# Substitutions in a minibinder against Alloalcanivorax gamma-glutamylcyclotransferase

Target, gamma-glutamylcyclotransferase from Alloalcanivorax: MRVFVYGTLLAGGRYVGGWTTAPRYRLVDTGPYPVLALGGRTAVRGEVYAISRLILARLDVLEGYPADYGRVLIPTGWGRAWVYRRRRAPAGRVLFGGDWRRRPFP

Starting minibinder, 78 residues: QEEVLSRKPAARVAMRRTAEGSTLLVRSNPERIAPGEEDAFKFLYDDQPAYLTISRRGVARAFDKSGRPLARVVVERQ

Folding the sequences together gives this model.
Amino acid sequence: MRVFVYGTLLAGGRYVGGWTTAPRYRLVDTGPYPVLALGGRTAVRGEVYAISRLILARLDVLEGYPADYGRVLIPTGWGRAWVYRRRRAPAGRVLFGGDWRRRPFP
Amino acid sequence: QEEVLSRKPAARVAMRRTAEGSTLLVRSNPERIAPGEEDAFKFLYDDQPAYLTISRRGVARAFDKSGRPLARVVVERQ
């Protein structure tokens, strides 16, 4: 199975490649970390990793699934991948560039 | 001795527990980070989410979800 990450990854998975989503999301910089939310018109840059079920379970703990983040399958160039996201954007700076790693700093 | 928490081409993040407490160990290769980017890591530190960023210049910052610095962090450049 695969996971798409848009900022950070805890578990050691096998790196598959870089990916940019369809422009259907909102990326919010909360200060300490990014949050991907549904809605909006942003294509989000991230990375795809191949993972085991054990790694997925560890990510569920890290992300507080299902209480904090939900997860959905999204298309990638290597098939579908899980992504942790919220339905509603939290408070924070909207990253219109869609790339938390290259986010502008004031 | 060391538990590997995360790894990417630009860094390996591990935890070492000693009698003095838990220490976050970062072995970085900032040259593997593209210009204008940061590499980033999310992990559990004392069972809570924590974050590490590493810039191309080798500046590493480790913090909890409230943005407060983690107490015990060692950064070693490869």

The site on the target is mostly loops: G7 to A11, P32 and Y33, D68 and Y69, and an arginine-rich stretch from W100 to F105. A helix contributes V61, L62 and E63, and strands add Y49 and R86.

All structures and binding outcomes here are computed predictions, not assay measurements. Each step makes substitutions in the parent, meaning the best binder so far, and is compared with it.

## 1. K8H

K8H, in the binder's first strand, is predicted to weaken binding. Neither this variant nor the starting design can be placed reliably on the target, so contacts offer no explanation. K8 stays.

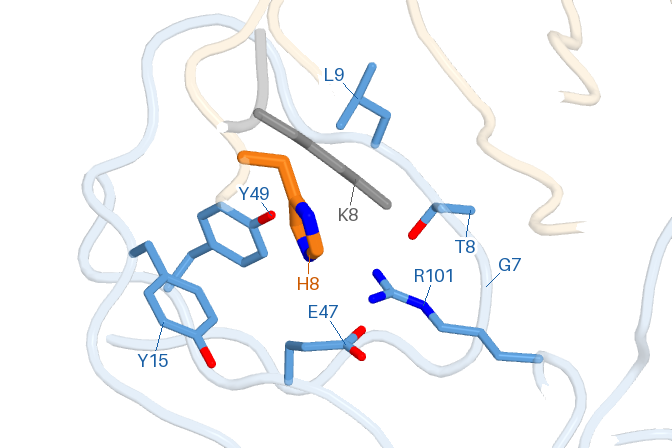
K8H, with the old side chain gray, the new one orange and target residues, including T8, L9 and Y49, blue. These views use one predicted model apiece and draw its polar contacts as dashes; the text follows the consensus of the predictions, so the two can differ.

## 2. F43K+F63R

F43K+F63R is expected to hurt. Aromatic side chains in binder strands 4 and 6 become positively charged ones, but there is no dependable pose to interpret, and their effects cannot be separated. Both substitutions are dropped.

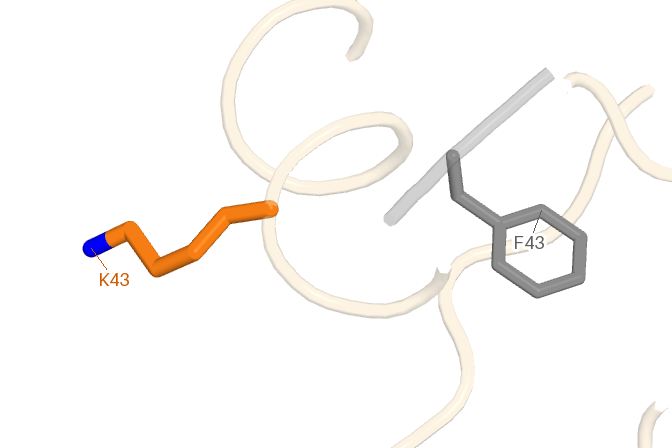
F43K, with the parent laid onto the variant's pose and no target residue near enough to draw.

## 3. E38P

With E38P, the design is predicted to bind worse, so E38 stays. Proline removes a charge and a backbone NH from a binder loop and stiffens it. With both poses uncertain, it is unclear which of these matters.

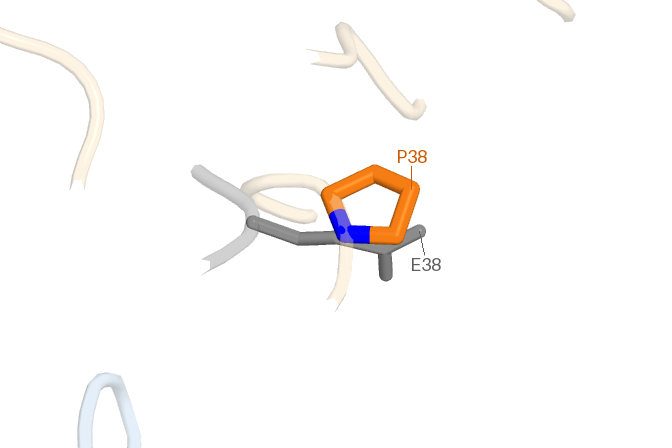
E38P, with the parent laid onto the variant's pose and no target residue in range.

## 4. K42M

The K42M variant is predicted to bind more weakly. Methionine keeps a long side chain in binder strand 4 but gives up the charge. Again there are no trustworthy contacts to compare, and the starting design remains the parent.

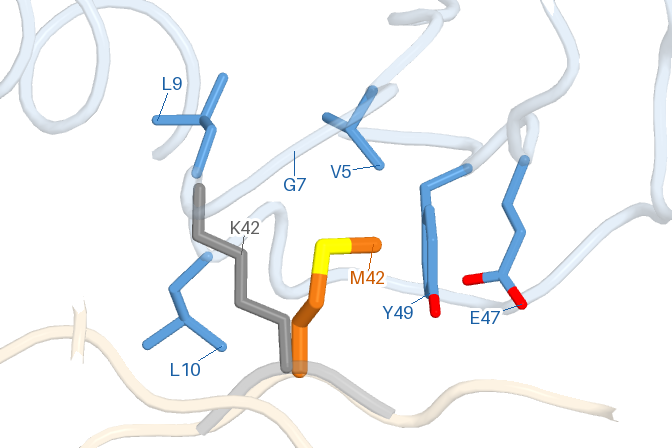
K42M near target G7, L9 and Y49, with the parent laid onto the variant's pose.

## 5. S6A+F63L

S6A+F63L is expected to help, and becomes the parent. The binder now takes a well-defined pose, in which its A6, in strand 1, grazes target A11 and its L63, in strand 6, rests against target P32. Leucine is a plausible partner for the nonpolar proline ring, though either substitution could be responsible for the gain.

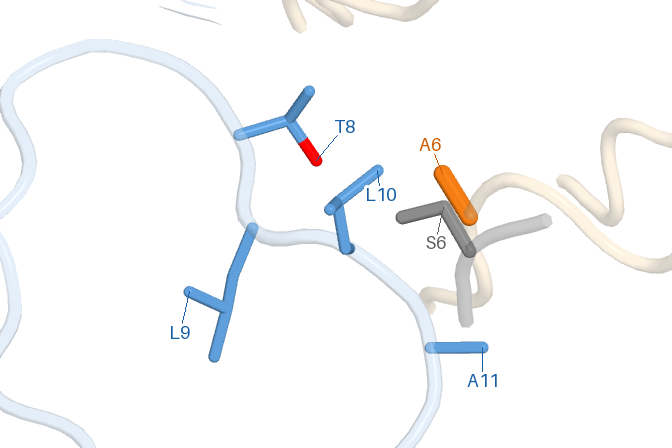
S6A beside target T8, L9, L10 and A11.

## 6. F41E+K42M

With F41E+K42M, predicted binding is far worse, and neither is kept. In the parent's strand 4, F41 brushes target T8, while K42 lies against target T8, L62 and E63 and forms a salt bridge with that glutamate. The variant has no reliable placement. Methionine cannot make the salt bridge, which may contribute, but so may replacing the neighboring aromatic ring with an acid.

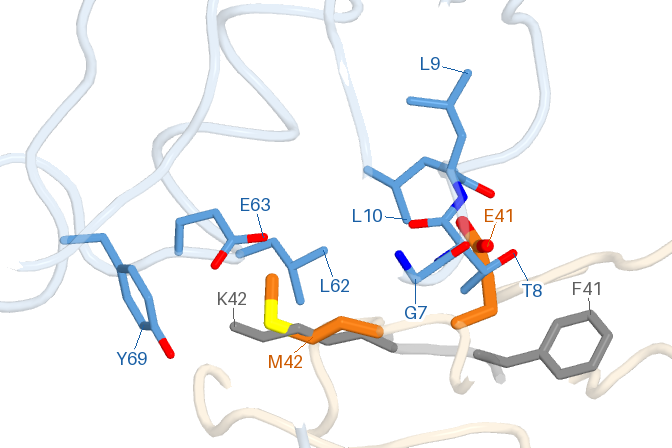
F41E+K42M laid onto the parent's pose, with target residues including T8, L62 and E63.

## 7. L5V+A6L

L5V+A6L is expected to hurt badly, so the parent stands. Binder L5 makes a backbone-to-backbone hydrogen bond with target A11, which binder A6 also touches lightly. After the change the pose is uncertain. A branched valine or a bulkier leucine might disturb this close approach of the backbones.

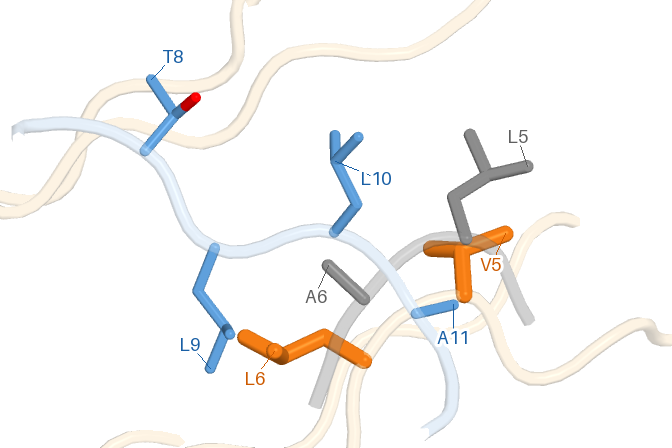
L5V+A6L beside the target loop from T8 to A11.

## 8. D39F

The D39F variant is predicted to bind far more tightly and is carried forward. Binder D39, in strand 4, forms a salt bridge with target R101, whereas F39 has no persistent target contact at this stage. The backbone of binder P35 gains a hydrogen bond to target R102. Hydrogen bonds are lost from the binder's E38 backbone to target R101, and from binder R61 to the target's G31 backbone.

These contacts do not readily explain so large a gain. Perhaps the preceding binder loop sits better once the aspartate is gone.

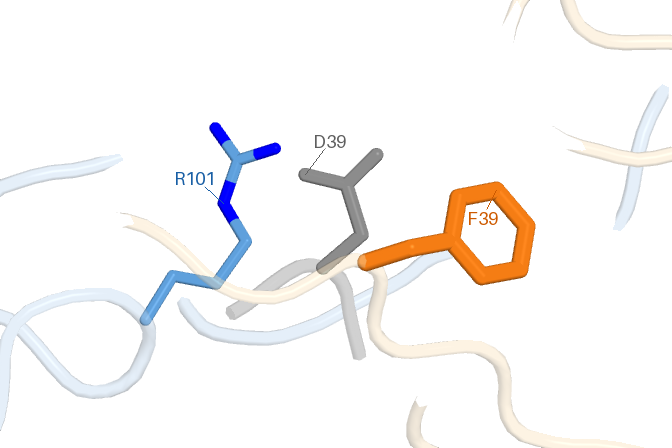
D39F with target R101.

## 9. A40S+Y51F

A40S+Y51F is predicted to tighten binding, and both join the parent. Binder A40, in strand 4, sits against target T8 and R101, whereas S40 hydrogen bonds to target W100 and pairs backbone to backbone with target L9. In binder strand 5, F51 lies against target P32 and Y33 just as the tyrosine does. Binder E38 loses its contact with target F105.

Serine adds a hydroxyl with little bulk, so the new hydrogen bonds are a tempting explanation, but A40S is not tested alone.

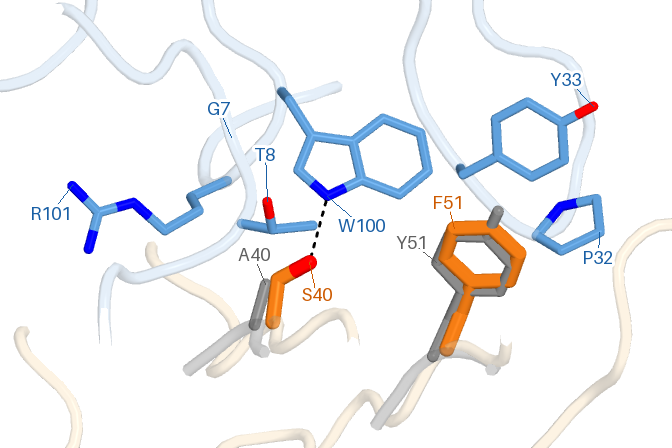
A40S+Y51F with target residues including T8, P32, Y33 and W100.

## 10. S66Y

S66Y is expected to hurt considerably and is dropped. Binder S66, in a loop, skims target P32, while tyrosine finds no lasting partner.

Elsewhere, binder P35 loses its hydrogen bond to target R102, and binder F41 and K65 lose their packing against target A11 and Y33, respectively. Binder K8 gains a hydrogen bond to target Y49, and binder E38 and F39 settle against target F105 and R101. The larger residue seems to rearrange contacts well beyond its own loop.

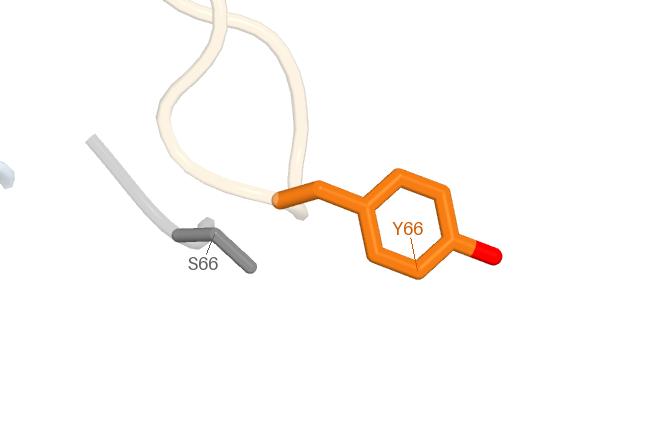
S66Y, with no target residue close enough to show.

## 11. K8D

With K8D, the design is predicted to bind far more weakly, so K8 is retained. The lysine lies along target L9 and hydrogen bonds to the backbone of target L10. Aspartate only grazes target W100, and the pose shifts. Binder P35 and E38 lose their backbone hydrogen bonds to target R102 and R101, and binder F39 leaves target L9, which it contacts in the current parent.

Aspartate is short and cannot donate a side-chain hydrogen bond, so it probably fills neither of the lysine's roles.

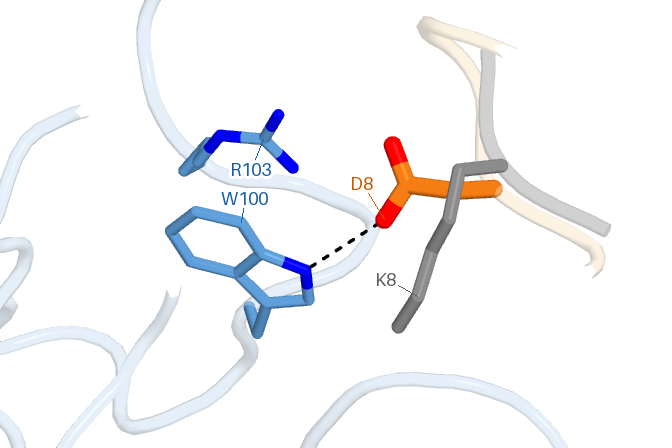
K8D with target W100 and R103, the parent laid onto the variant's pose.

## 12. G36N

G36N is predicted to make binding much worse, and G36 stays. This binder loop glycine lightly touches target R101 and R102, and asparagine does the same while also reaching target F105. Other contacts change as in step 10, including loss of the hydrogen bond from binder P35 to target R102. The loop may depend on glycine's small size or backbone freedom.

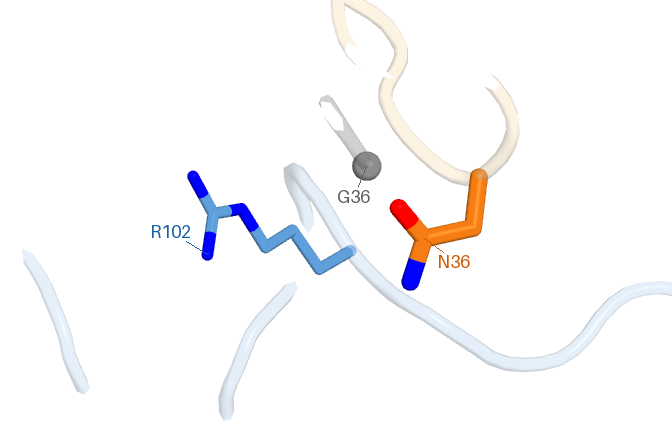
G36N next to target R102.

## 13. K8S+E38Y

The K8S+E38Y variant is predicted to bind worse and is set aside. Binder S8 keeps only a faint contact with target L9 and lacks the lysine's hydrogen bond to target L10. Binder Y38 retains the backbone pairing with target R101, but trades the salt bridge with target R103 for packing against that arginine and target F105.

Binder F41 also moves from target A11 to L9, binder S40 gains contact with target T8, and binder P35 loses its bond to target R102. Either substitution could account for the decline.

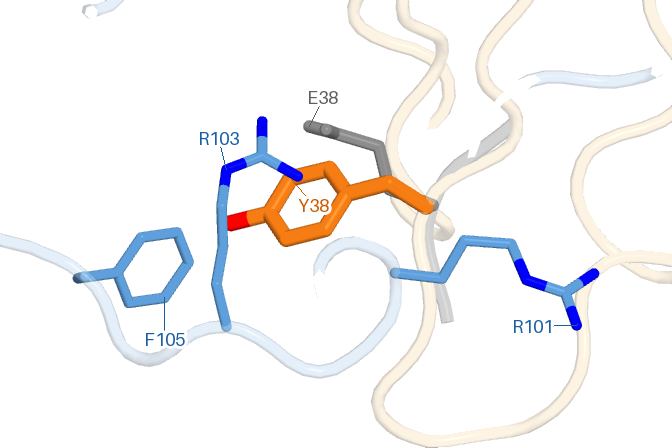
E38Y with target R101, R103 and F105.

## 14. G36I+K65N

G36I+K65N is expected to hurt greatly, leaving the parent unchanged. Binder K65, in a loop, rests on target Y33 and forms a salt bridge with target D68, despite the like charge of target R86 nearby. The variant cannot be placed with confidence. Shorter, neutral asparagine cannot keep that salt bridge, and isoleucine may distort the binder loop beside target R101 and R102.

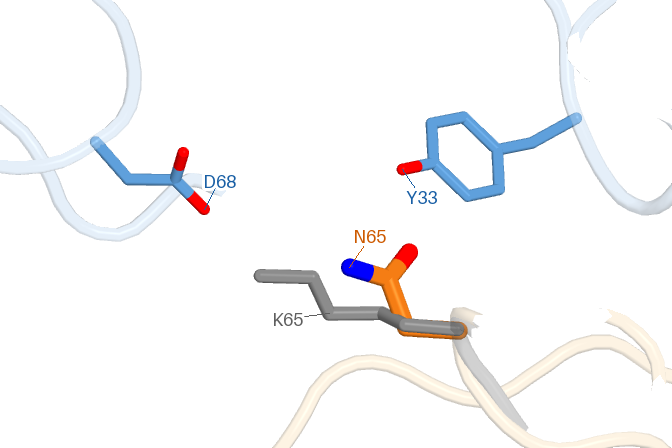
K65N laid onto the parent's pose, with target Y33 and D68.

## 15. A6L+G36I

With A6L+G36I, predicted binding is far weaker, and neither is kept. Binder L6 makes fuller contact with target A11 than alanine does, and binder I36 still just brushes target R101 and R102. However, binder K8 loses its packing against target L9, while target R102 loses both the hydrogen bond from binder P35 and packing from binder E37. Added bulk at either position may cost its neighbors their fit.

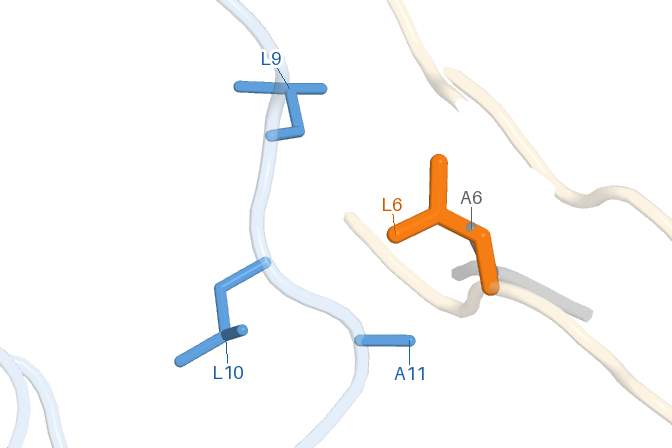
A6L beside target L9, L10 and A11.

## 16. E38Y+A60V

E38Y+A60V is expected to hurt, so the parent is retained. Binder Y38 again keeps the backbone bond to target R101 and meets target F105, but has no salt bridge with target R103. Binder position 60, in strand 6, makes no sustained target contact as either residue. The lost charge pair is a likely cause, though valine could also affect the binder's own fold.

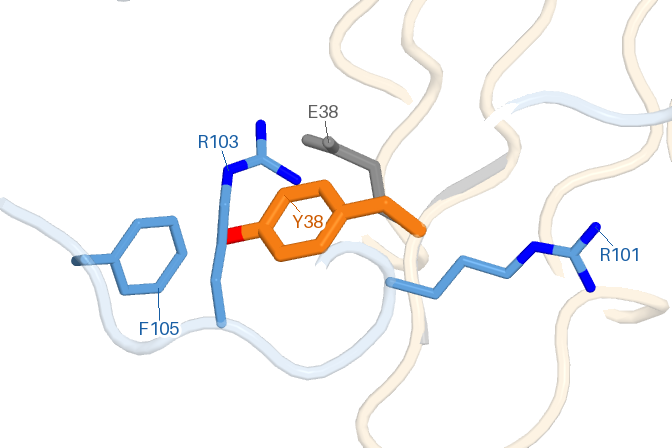
E38Y among target R101, R103 and F105.

## The best design and what the target wants

The best of the series is the step 9 variant, carrying S6A+D39F+A40S+Y51F+F63L. It is predicted to bind far better than the start, with a confidently modelled interface.

Final sequence: QEEVLARKPAARVAMRRTAEGSTLLVRSNPERIAPGEEFSFKFLYDDQPAFLTISRRGVARALDKSGRPLARVVVERQ

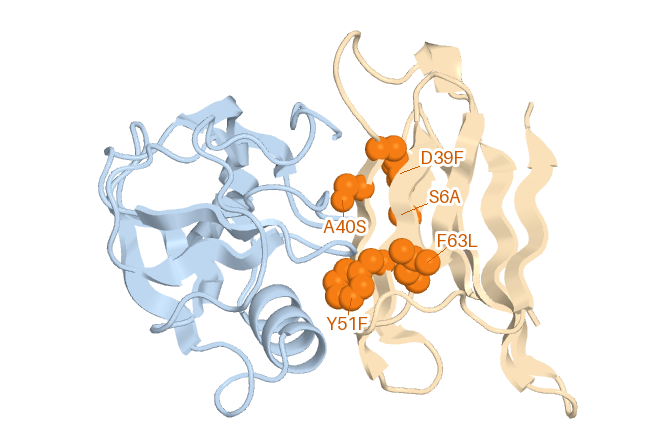
The whole final complex, with the target pale blue, the binder pale orange and side chains that differ from the start as orange spheres.

The predictions favor a binder whose strand 4 runs along the target's T8 to A11 loop. Aromatic binder residues F39 and F41 cover target L9 and A11, and small, polar S40 hydrogen bonds to the target's L9 backbone and W100. Nonpolar side chains suit the other patches, with binder L44 against target L62, binder F51 against target P32 and Y33, and binder L63 against target P32.

Around these, the predictions favor long, charged side chains. Binder K8 reaches target L9 and L10, while binder K42 and K65 pair with target E63 and D68. Acidic binder residues E37 and E38 pair with target R102 and R103, supported by backbone hydrogen bonds from binder P35 and E38.

On the binder, the predictions argue against shortening K8, replacing G36 or putting a bulky ring at 66. They also lean against removing the charge at 38, 42 or 65 and against leucine at 6, though that evidence comes from paired substitutions or uncertain poses. Not every target arginine needs an acidic partner: at binder position 39, phenylalanine is predicted to serve far better than a salt-bridging aspartate.